# Side-chain chemistry at the interface of a DUF952 minibinder

The site considered here asks a small helical protein to match chemically unlike surfaces at once. On this DUF952 domain-containing protein from Lacihabitans soyangensis, methionine, tryptophan and tyrosine side chains lie among charged residues and exposed backbone. A binder must cover the nonpolar parts while replacing the hydrogen bonds that polar groups would otherwise make with water.

Target sequence: MISLQMQWWLTTINSKMLYHVVKETHWNTFKKSNLYFSETFDTENFIHLSEASQIKGVLKRYYKNQNNLLILCIEKEKLTSDLIYEKATNNDYFPHLYGGLNINAISKIIKGTYLELIDIEL

Starting sequence of the 76-residue minibinder: NEEEFRRNLRELGESARRIFKMLLSRLDDAVEKVLNGPADEESLKEVYVQFRNIRDAVEVRKRKFRAIVEEYEAEQ

Structure prediction before any mutation:
């Protein structure tokens, strides 16, 4: 018998939207590019993406009390690099993008401070 | 042009071979964990994840192939 938590998780990872938190200063270096690369891409070889339910944890762990943050809202089906769900922090599976993020996969950019974004409804 | 089309198609095939080899190995490992241990929620979740990863890799390659063909046809 599959638990309610497992059933909820299975429906969550089928969502069509993914998210990425980035500082505006880093994002601005890609203003004229067709591909975006995260600050850690050169050391990790992938971009950390998130499901909607994972964003609050990401903000708390890495962006607490910071200003000028962006949430990139990404259409999963438009991604051109390989997306691989891998186990990471807290035994959770996170979508890792192995390559550049094609800019045309971004449908929306939400700007805010940590305090404005921490309880955002995605 | 014809040379670029052939190069892009070859690269897509090589990319597919590499990622599917890796993903099938991860799927096999996930299945072995279920077979050789407790079939608990965590081990079952891993199997579902690996099937999902394989599906996503297929979809990426389908989109890339469509783009390669469209570019070639536009140049004819």
């Amino acid at each position: 018998m599959i638990s309610l938590q497992m059933q909820w998780w299975l429906t969550t990872i089928n969502s069509k939207m993914l998210y990425h938190v980035v500082k505006e200063t880093h994002w601005n270096t890609f203003k004229k590019s067709n591909l975006y690369f995260s600050e850690t891409f050169d050391t990790e070889n992938f971009i950390h993406l998130s499901e909607a339910s994972q964003i609050k944890g990401v903000l708390k762990r890495y962006y607490k009390n910071q200003n000028n943050l962006l949430i990139l809202c990404i259409e999963k089906e438009k991604l051109t690099s390989d997306l691989i769900y891998e186990k990471a922090t807290n035994n959770d599976y996170f979508p890792h993008l192995y390559g550049g993020l094609n800019i045309n996969a971004i449908s929306k950019i939400i700007k805010g401070t940590y305090l404005e974004l921490i309880d955002i409804e995605l | 042009n014809e040379e670029e089309f052939r190069r892009n198609l070859r690269e897509l095939g090589e990319s597919a071979r590499r990622i599917f080899k890796m993903l099938l190995s991860r799927l096999d490992d996930a299945v072995e964990k279920v077979l050789n241990g407790p079939a608990d929620e965590e081990s079952l979740k891993e199997v579902y994840v690996q099937f999902r990863n394989i599906r996503d890799a297929v979809e990426v390659r389908k989109r890339k192939f469509r783009a390669i063909v469209e570019e070639y046809e536009a140049e004819q």

All structures and binding outcomes below are computed predictions, not measurements. Every edit is to the binder, and each design is built on and compared with the current lead, initially the starting sequence. The binder meets the target mainly through its second helix.

## Polar contacts and their nonpolar neighbours

The first design combines R26K, E41K, E46I and R52Y. R26 forms a salt bridge with target E86, E41 hydrogen-bonds to target S3 and the M6 backbone, E46 skirts target Y93, and R52 hydrogen-bonds to target N14 and the I13 backbone. Introducing these edits is predicted to lower binding sharply. I46 and Y52 rest against target Y93 and I13, respectively, but the salt bridge and those hydrogen bonds disappear, probably costing more than the added packing returns.

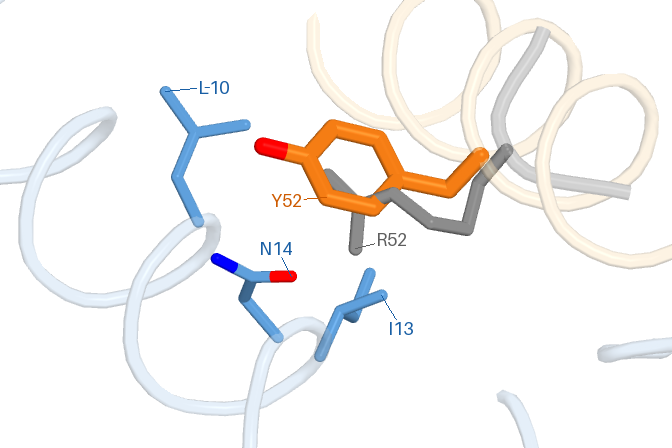
R52Y beside target L10, I13 and N14, with the old side chain gray, the new one orange and target residues blue. The close-ups each come from a single predicted structure, whose polar contacts are dashed; only those that persist from model to model count as bonds in the text.

E42I, Y48F, R52S and N53I come next. Besides the bonds of R52, they affect the E42 salt bridge to target K87, the contact of Y48 with target W9 and L10, and the hydrogen bond from N53 to the target's Y85 backbone. The predicted outcome is a large loss. No reliable bound arrangement emerges, so blame cannot be assigned, although isoleucine can reproduce neither polar interaction it replaces.

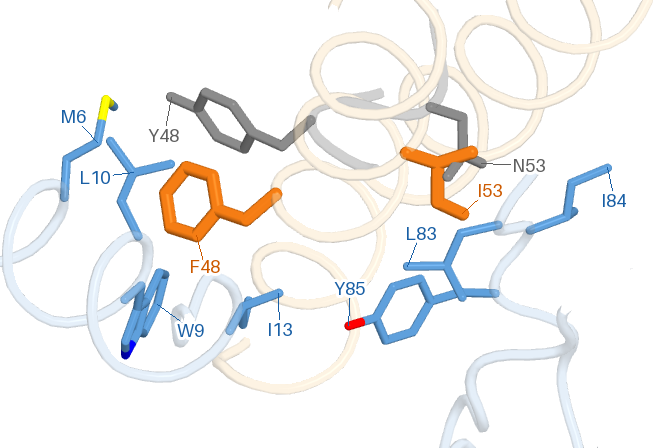
Y48F and N53I with target M6, W9, L10, I13, L83, I84 and Y85.

I19N alters a first-helix residue that lies against target D82. This edit impairs modelled binding. Asparagine does gain a hydrogen bond to that aspartate, but an exposed bond competes with water and may not repay the loss of isoleucine's bulk and better helix propensity.

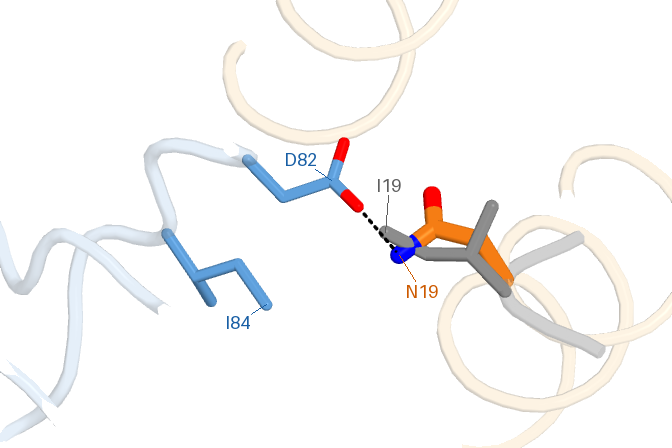
I19N near target D82 and I84.

L24F, K45F and R61Y follow. L24 has no persistent partner, K45 lies across target M6, W9 and Y93, and R61 pairs with target D82. With these aromatic replacements, predicted affinity falls steeply. The complex cannot be modelled with confidence; crowding and the lost charge pair are both possible causes.

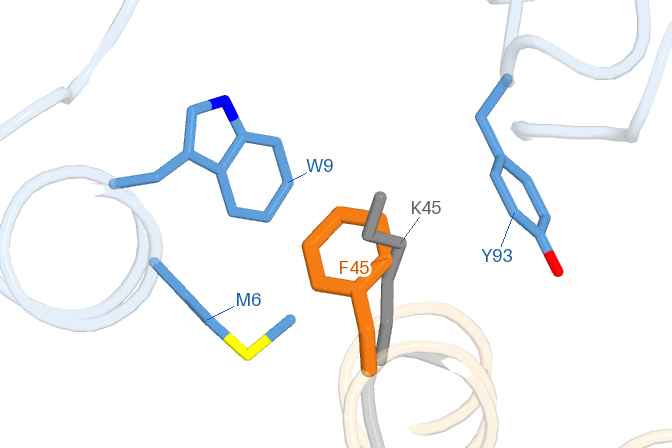
K45F among target M6, W9 and Y93.

## The middle of the second helix

D56N changes an aspartate that only grazes target L83 and Y85. Introduced into the binder, it improves predicted affinity, and this design becomes the current lead. The contacts remain marginal and do not explain the gain. Plausibly, a neutral amide is cheaper to shield from water than a carboxylate of the same shape.

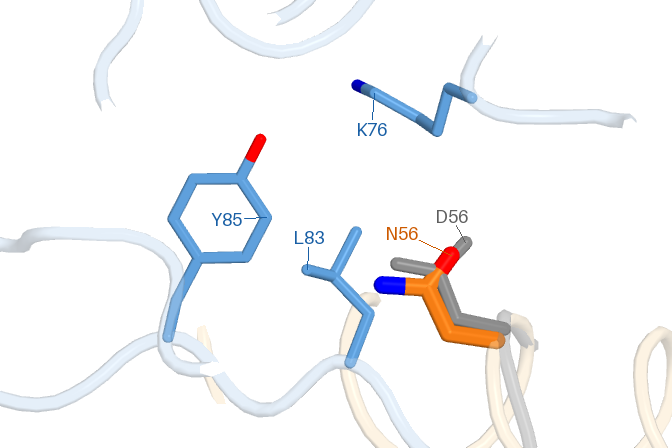
D56N near target K76, L83 and Y85.

The next design carries K45R, Y48F and R52V. In the current lead, K45 touches target M6, W9 and Y93, Y48 touches target L10, and R52 hydrogen-bonds to target N14. Predicted binding under these edits is improved, and all are carried forward. R45 reaches target W8, Y93 and the N91 backbone, F48 meets target W9, and V52 settles against target I13 and Y85. A closer nonpolar fit may be responsible, though no edit is isolated.

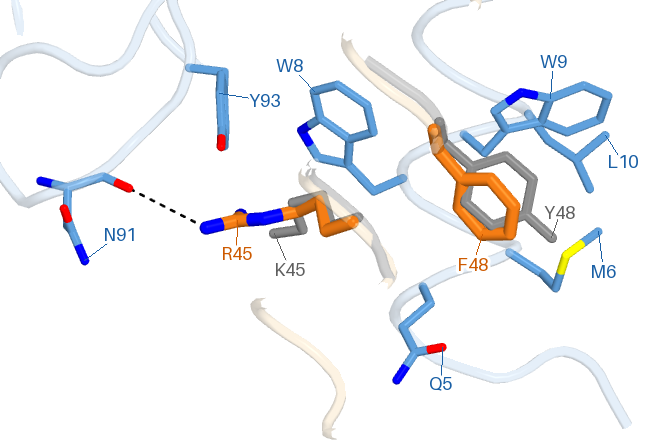
K45R and Y48F with target Q5, M6, W8, W9, L10, N91 and Y93.

## Charged and peripheral positions

R26Y, L44M and A57Q replace, respectively, the partner of target E86, a residue without lasting contact, and an alanine just within reach of target D82. Introducing them is expected to lower binding greatly. The docking is too uncertain to interpret, although tyrosine cannot supply the charge for the salt bridge.

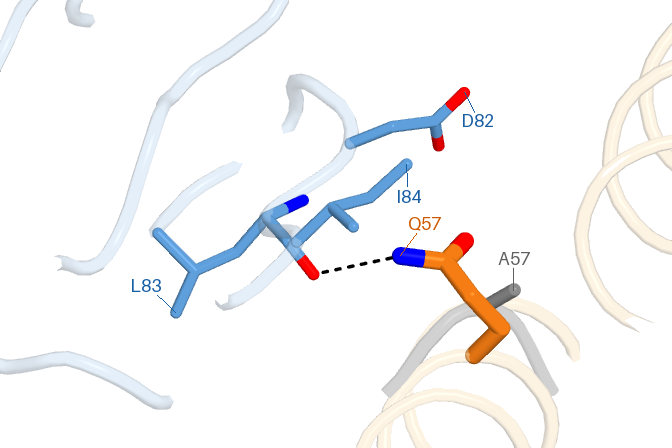
A57Q beside target D82, L83 and I84.

R26L, E42Y, V49H and R55V act more widely. R26 and E42 pair with target E86 and K87, V49 nestles among target W8, Y85 and Y93, and R55 brushes target I13. The computed outcome is a large loss. Both salt bridges vanish, V55 finds no partner, and H49 retains only the tyrosines. Lost charge pairing and a polar ring in a nonpolar patch could each contribute.

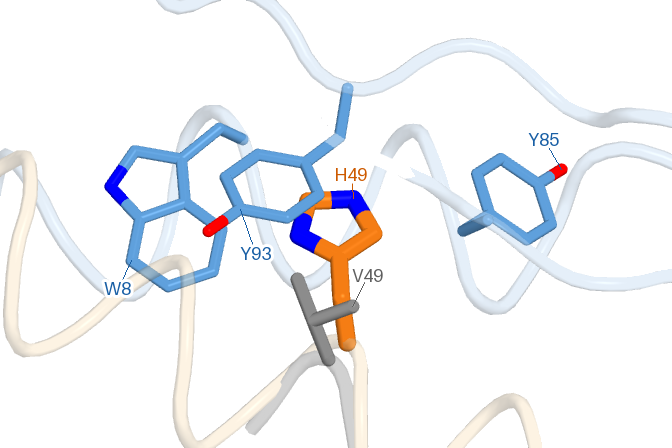
V49H with target W8, Y85 and Y93.

Another design joins R26G, N56S, R61P and R63K. R26 and R61 pair with target E86 and D82, N56 lies near target L83 and Y85, and R63 hydrogen-bonds to the target backbone at E77 and L79. The combination severely impairs predicted binding. K63 preserves those bonds and S56 adds one to the target's L83 backbone, but the salt bridges are gone. Glycine and proline may also destabilize their helices.

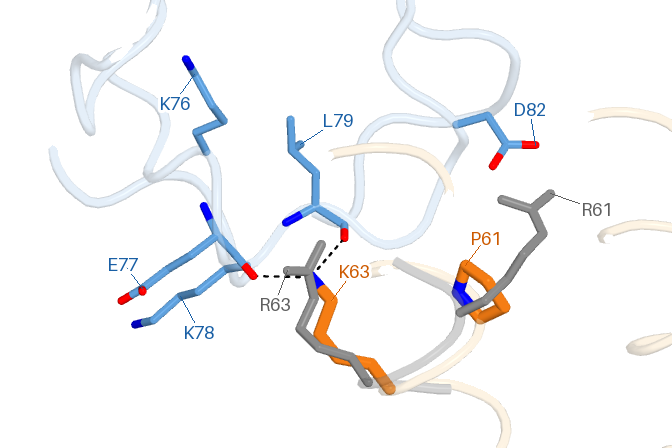
R63K and R61P near target K76, E77, K78, L79 and D82.

A39V enlarges a residue in the binder's loop that has no sustained target contact. With this edit, predicted affinity stays about where it was, and the current lead is retained. Valine likewise remains clear of the target.

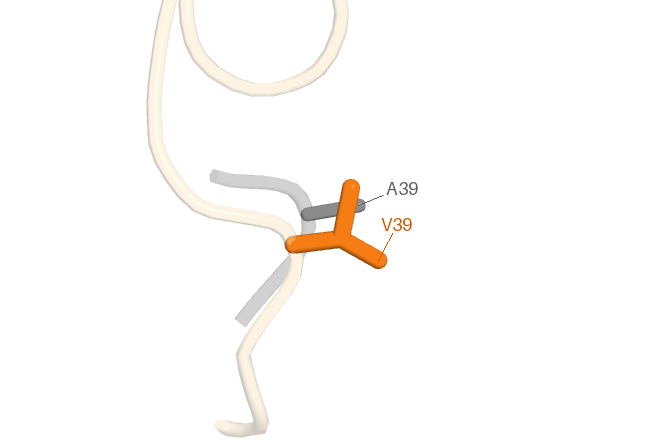
A39V, with no target residue close enough to be drawn.

E46L, N56H and R63F replace a glutamate bordering target K87 and Y93, the amide near target L83 and Y85, and the arginine bonded to the target backbone. Introduced together, they compromise modelled affinity. The new side chains contact target Y93, Y85 and T80, respectively, but phenylalanine cannot donate hydrogen bonds. Leaving the backbone at target E77 and L79 without that partner may outweigh the extra packing.

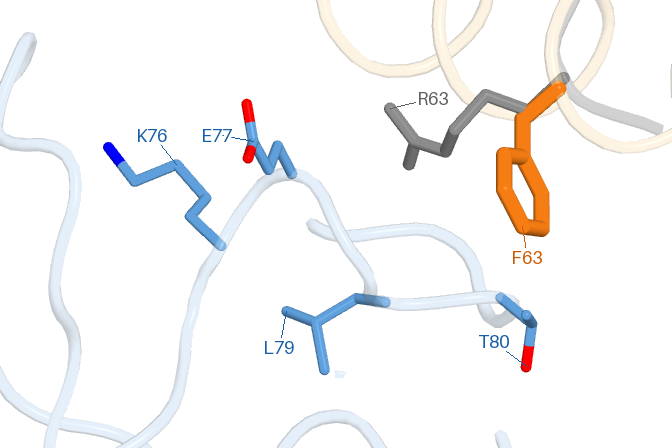
R63F with target K76, E77, L79 and T80.

Among S43T, R55Q and E73Q, only R55Q alters a residue that reaches the target, lightly at I13. Predicted binding is essentially preserved, and the edits are not adopted. Q55 makes a similarly faint approach to target N14, suggesting that these positions contribute little.

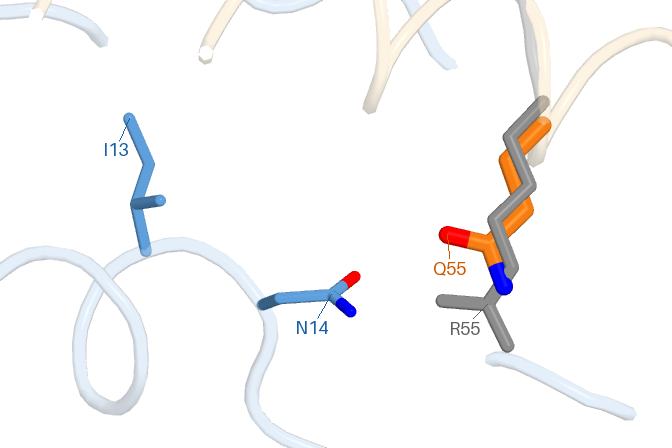
R55Q near target I13 and N14.

M22L changes a methionine at the margin of target I84. Introducing it is predicted to leave binding about the same, so the current lead stands. Leucine loses the contact, which appears dispensable.

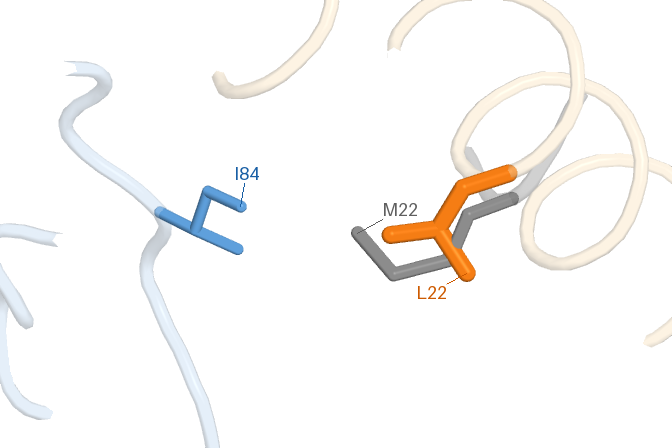
M22L beside target I84.

## Around the target's tryptophans

G13A, M22L, R45K and R55Q are then combined. Binder G13 has no regular partner, M22 and R55 are marginal, and R45 contacts target W8, Y93 and the N91 backbone. The predicted outcome is an improvement, and this design becomes the current lead. K45 lies against target M6 and W9, V49 regains target W9, and E41 engages target M6 and the S3 backbone. A13 and L22 stay off the target, while Q55 grazes target N14.

Because M22L and R55Q appeared in neutral designs, the gain may come from lysine's fit or from alanine stabilizing the first helix. Neither explanation is tested separately.

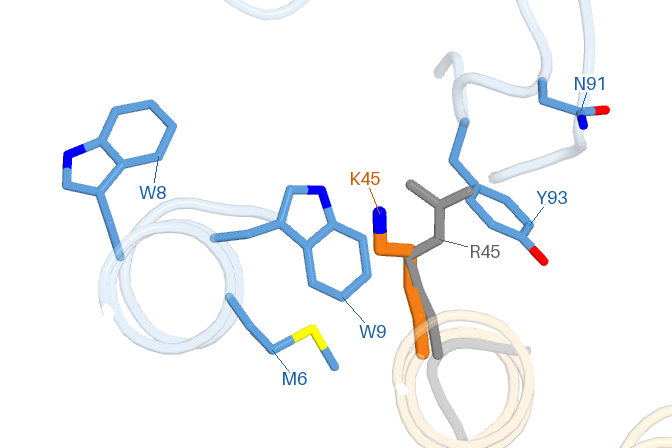
R45K among target M6, W8, W9, N91 and Y93.

## The target surface around D82 and N14

R61M alone replaces the arginine paired with target D82. It greatly impairs predicted binding. Methionine makes no stable contact, and distant interactions of E41 and K45 also drop away. Since methionine is long and flexible but uncharged, the arginine's charged tip seems to be what matters.

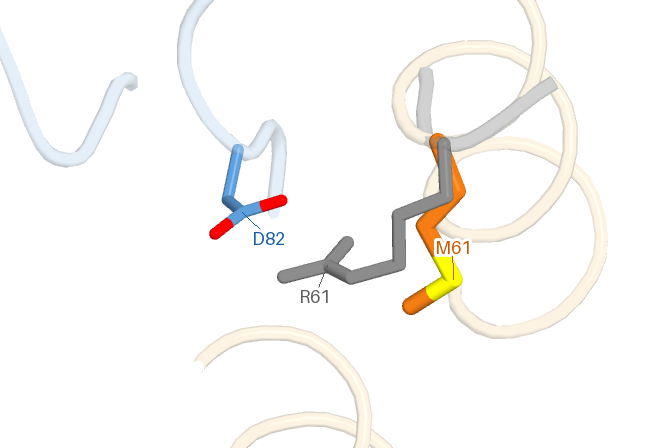
R61M near target D82.

N56Q lengthens an amide that, in the current lead, hydrogen-bonds to target N14. With this edit, computed affinity falls. Glutamine loses the bond and only skims target K76 and L83, suggesting that the extra methylene misplaces the amide.

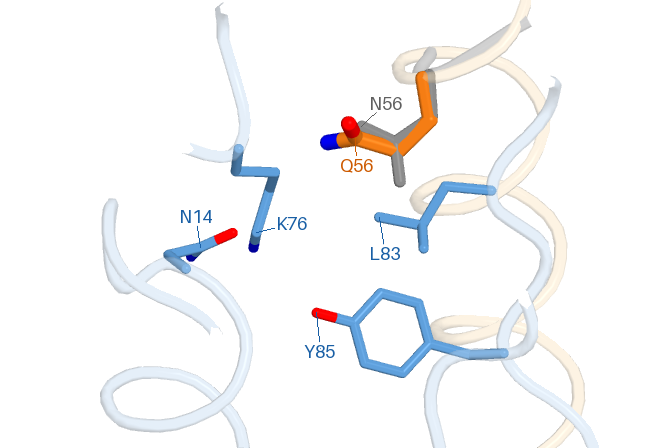
N56Q with target N14, K76, L83 and Y85.

I19S, E46R, F48S and R63L follow. I19 borders target D82 and I84, E46 borders target Y93, F48 covers target W9, L10 and I13, and R63 bonds to the target backbone. Together the edits strongly compromise predicted affinity. S48 keeps only target W9, L63 trades hydrogen bonds for contact with target K78, and R46 brings positive charge close to target K87. Any of these could contribute, while S19 remains marginal.

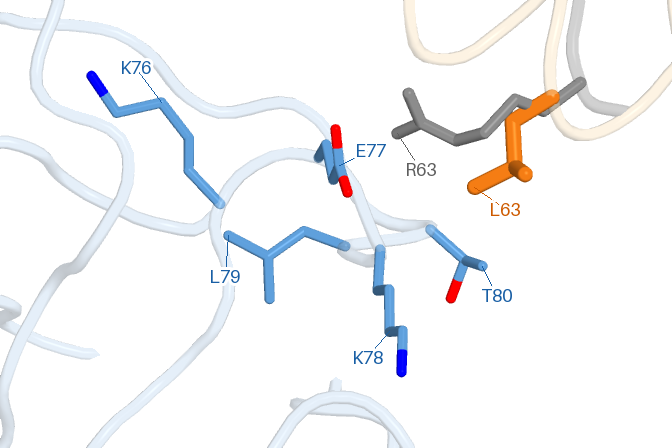
R63L near target K76, E77, K78, L79 and T80.

N56T places a shorter, branched side chain at the position bonded to target N14. Modelled binding under this edit is impaired. Threonine leans on target L83 and loses the hydrogen bond. Alongside the aspartate and glutamine results, this suggests a preference for both neutrality and asparagine's particular reach.

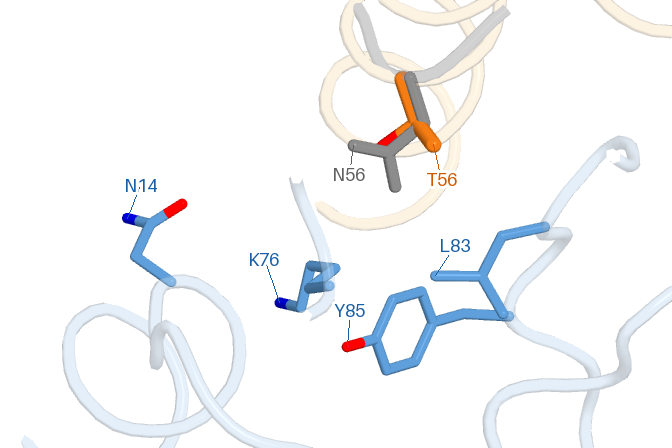
N56T with target N14, K76, L83 and Y85.

V49A, V60I and R61M alter the valine against target W9, Y85 and Y93, a valine skirting target L79 to D82, and the partner of target D82. Introducing them is predicted to lower binding sharply. A49 retains only target Y93, and I60 touches target D82 without restoring its salt bridge. R61M was already very costly alone, so the other edits cannot be judged separately.

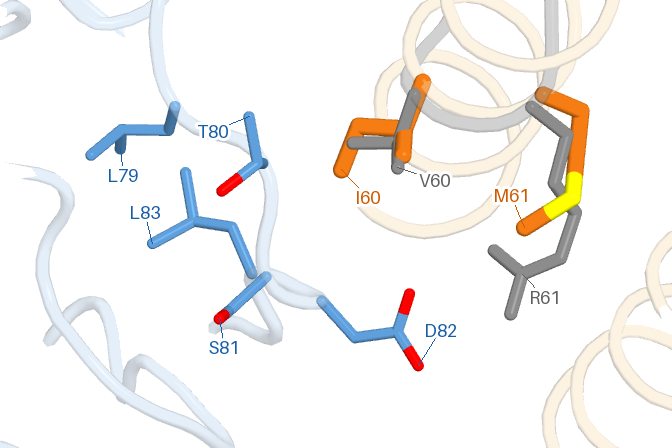
V60I and R61M beside target L79, T80, S81, D82 and L83.

## What the target asks of a binder

The best design overall carries G13A, M22L, Y48F, R52V, R55Q and D56N, with position 45 back at its original lysine. Its interface is modelled with confidence, and its predicted binding is far better than that of the starting design.

Final sequence: NEEEFRRNLRELAESARRIFKLLLSRLDDAVEKVLNGPADEESLKEVFVQFVNIQNAVEVRKRKFRAIVEEYEAEQ

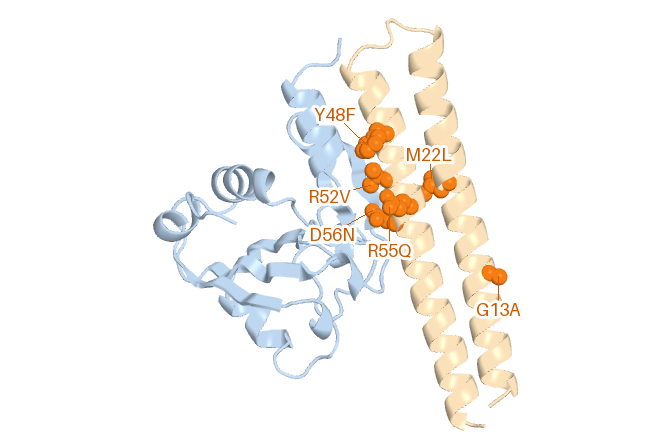
The final complex, with the target pale blue, the binder pale orange and side chains that differ from the start shown as orange spheres.

The predictions favor a nonpolar centre on the second helix. Aromatic F48 covers target W9, L10 and I13, while the compact valines V49 and V52 meet target Y85 and its neighbours. The long chain of K45 lies over target M6 and W9.

Around this centre, they favor well-placed polar groups: E41 for target S3, N53 for the target's Y85 backbone, and asparagine at position 56 for target N14. Basic R63 and K64 supply hydrogen bonds to the target backbone at E77, L79 and T80. Arginines at 61 and 26 pair with target D82 and E86. The evidence is direct for R61, whereas R26 and R63 are only ever changed alongside other residues.

The changes to avoid, on these predictions, are removing those charges, placing aspartate, glutamine or threonine at 56, and replacing I19 with asparagine. Shrinking F48 or V49 and putting positive charge near target K87 are also suspect, though not isolated. Additional nonpolar contact appears to be a poor exchange for a salt bridge or for the bonds to the target's exposed loop backbone.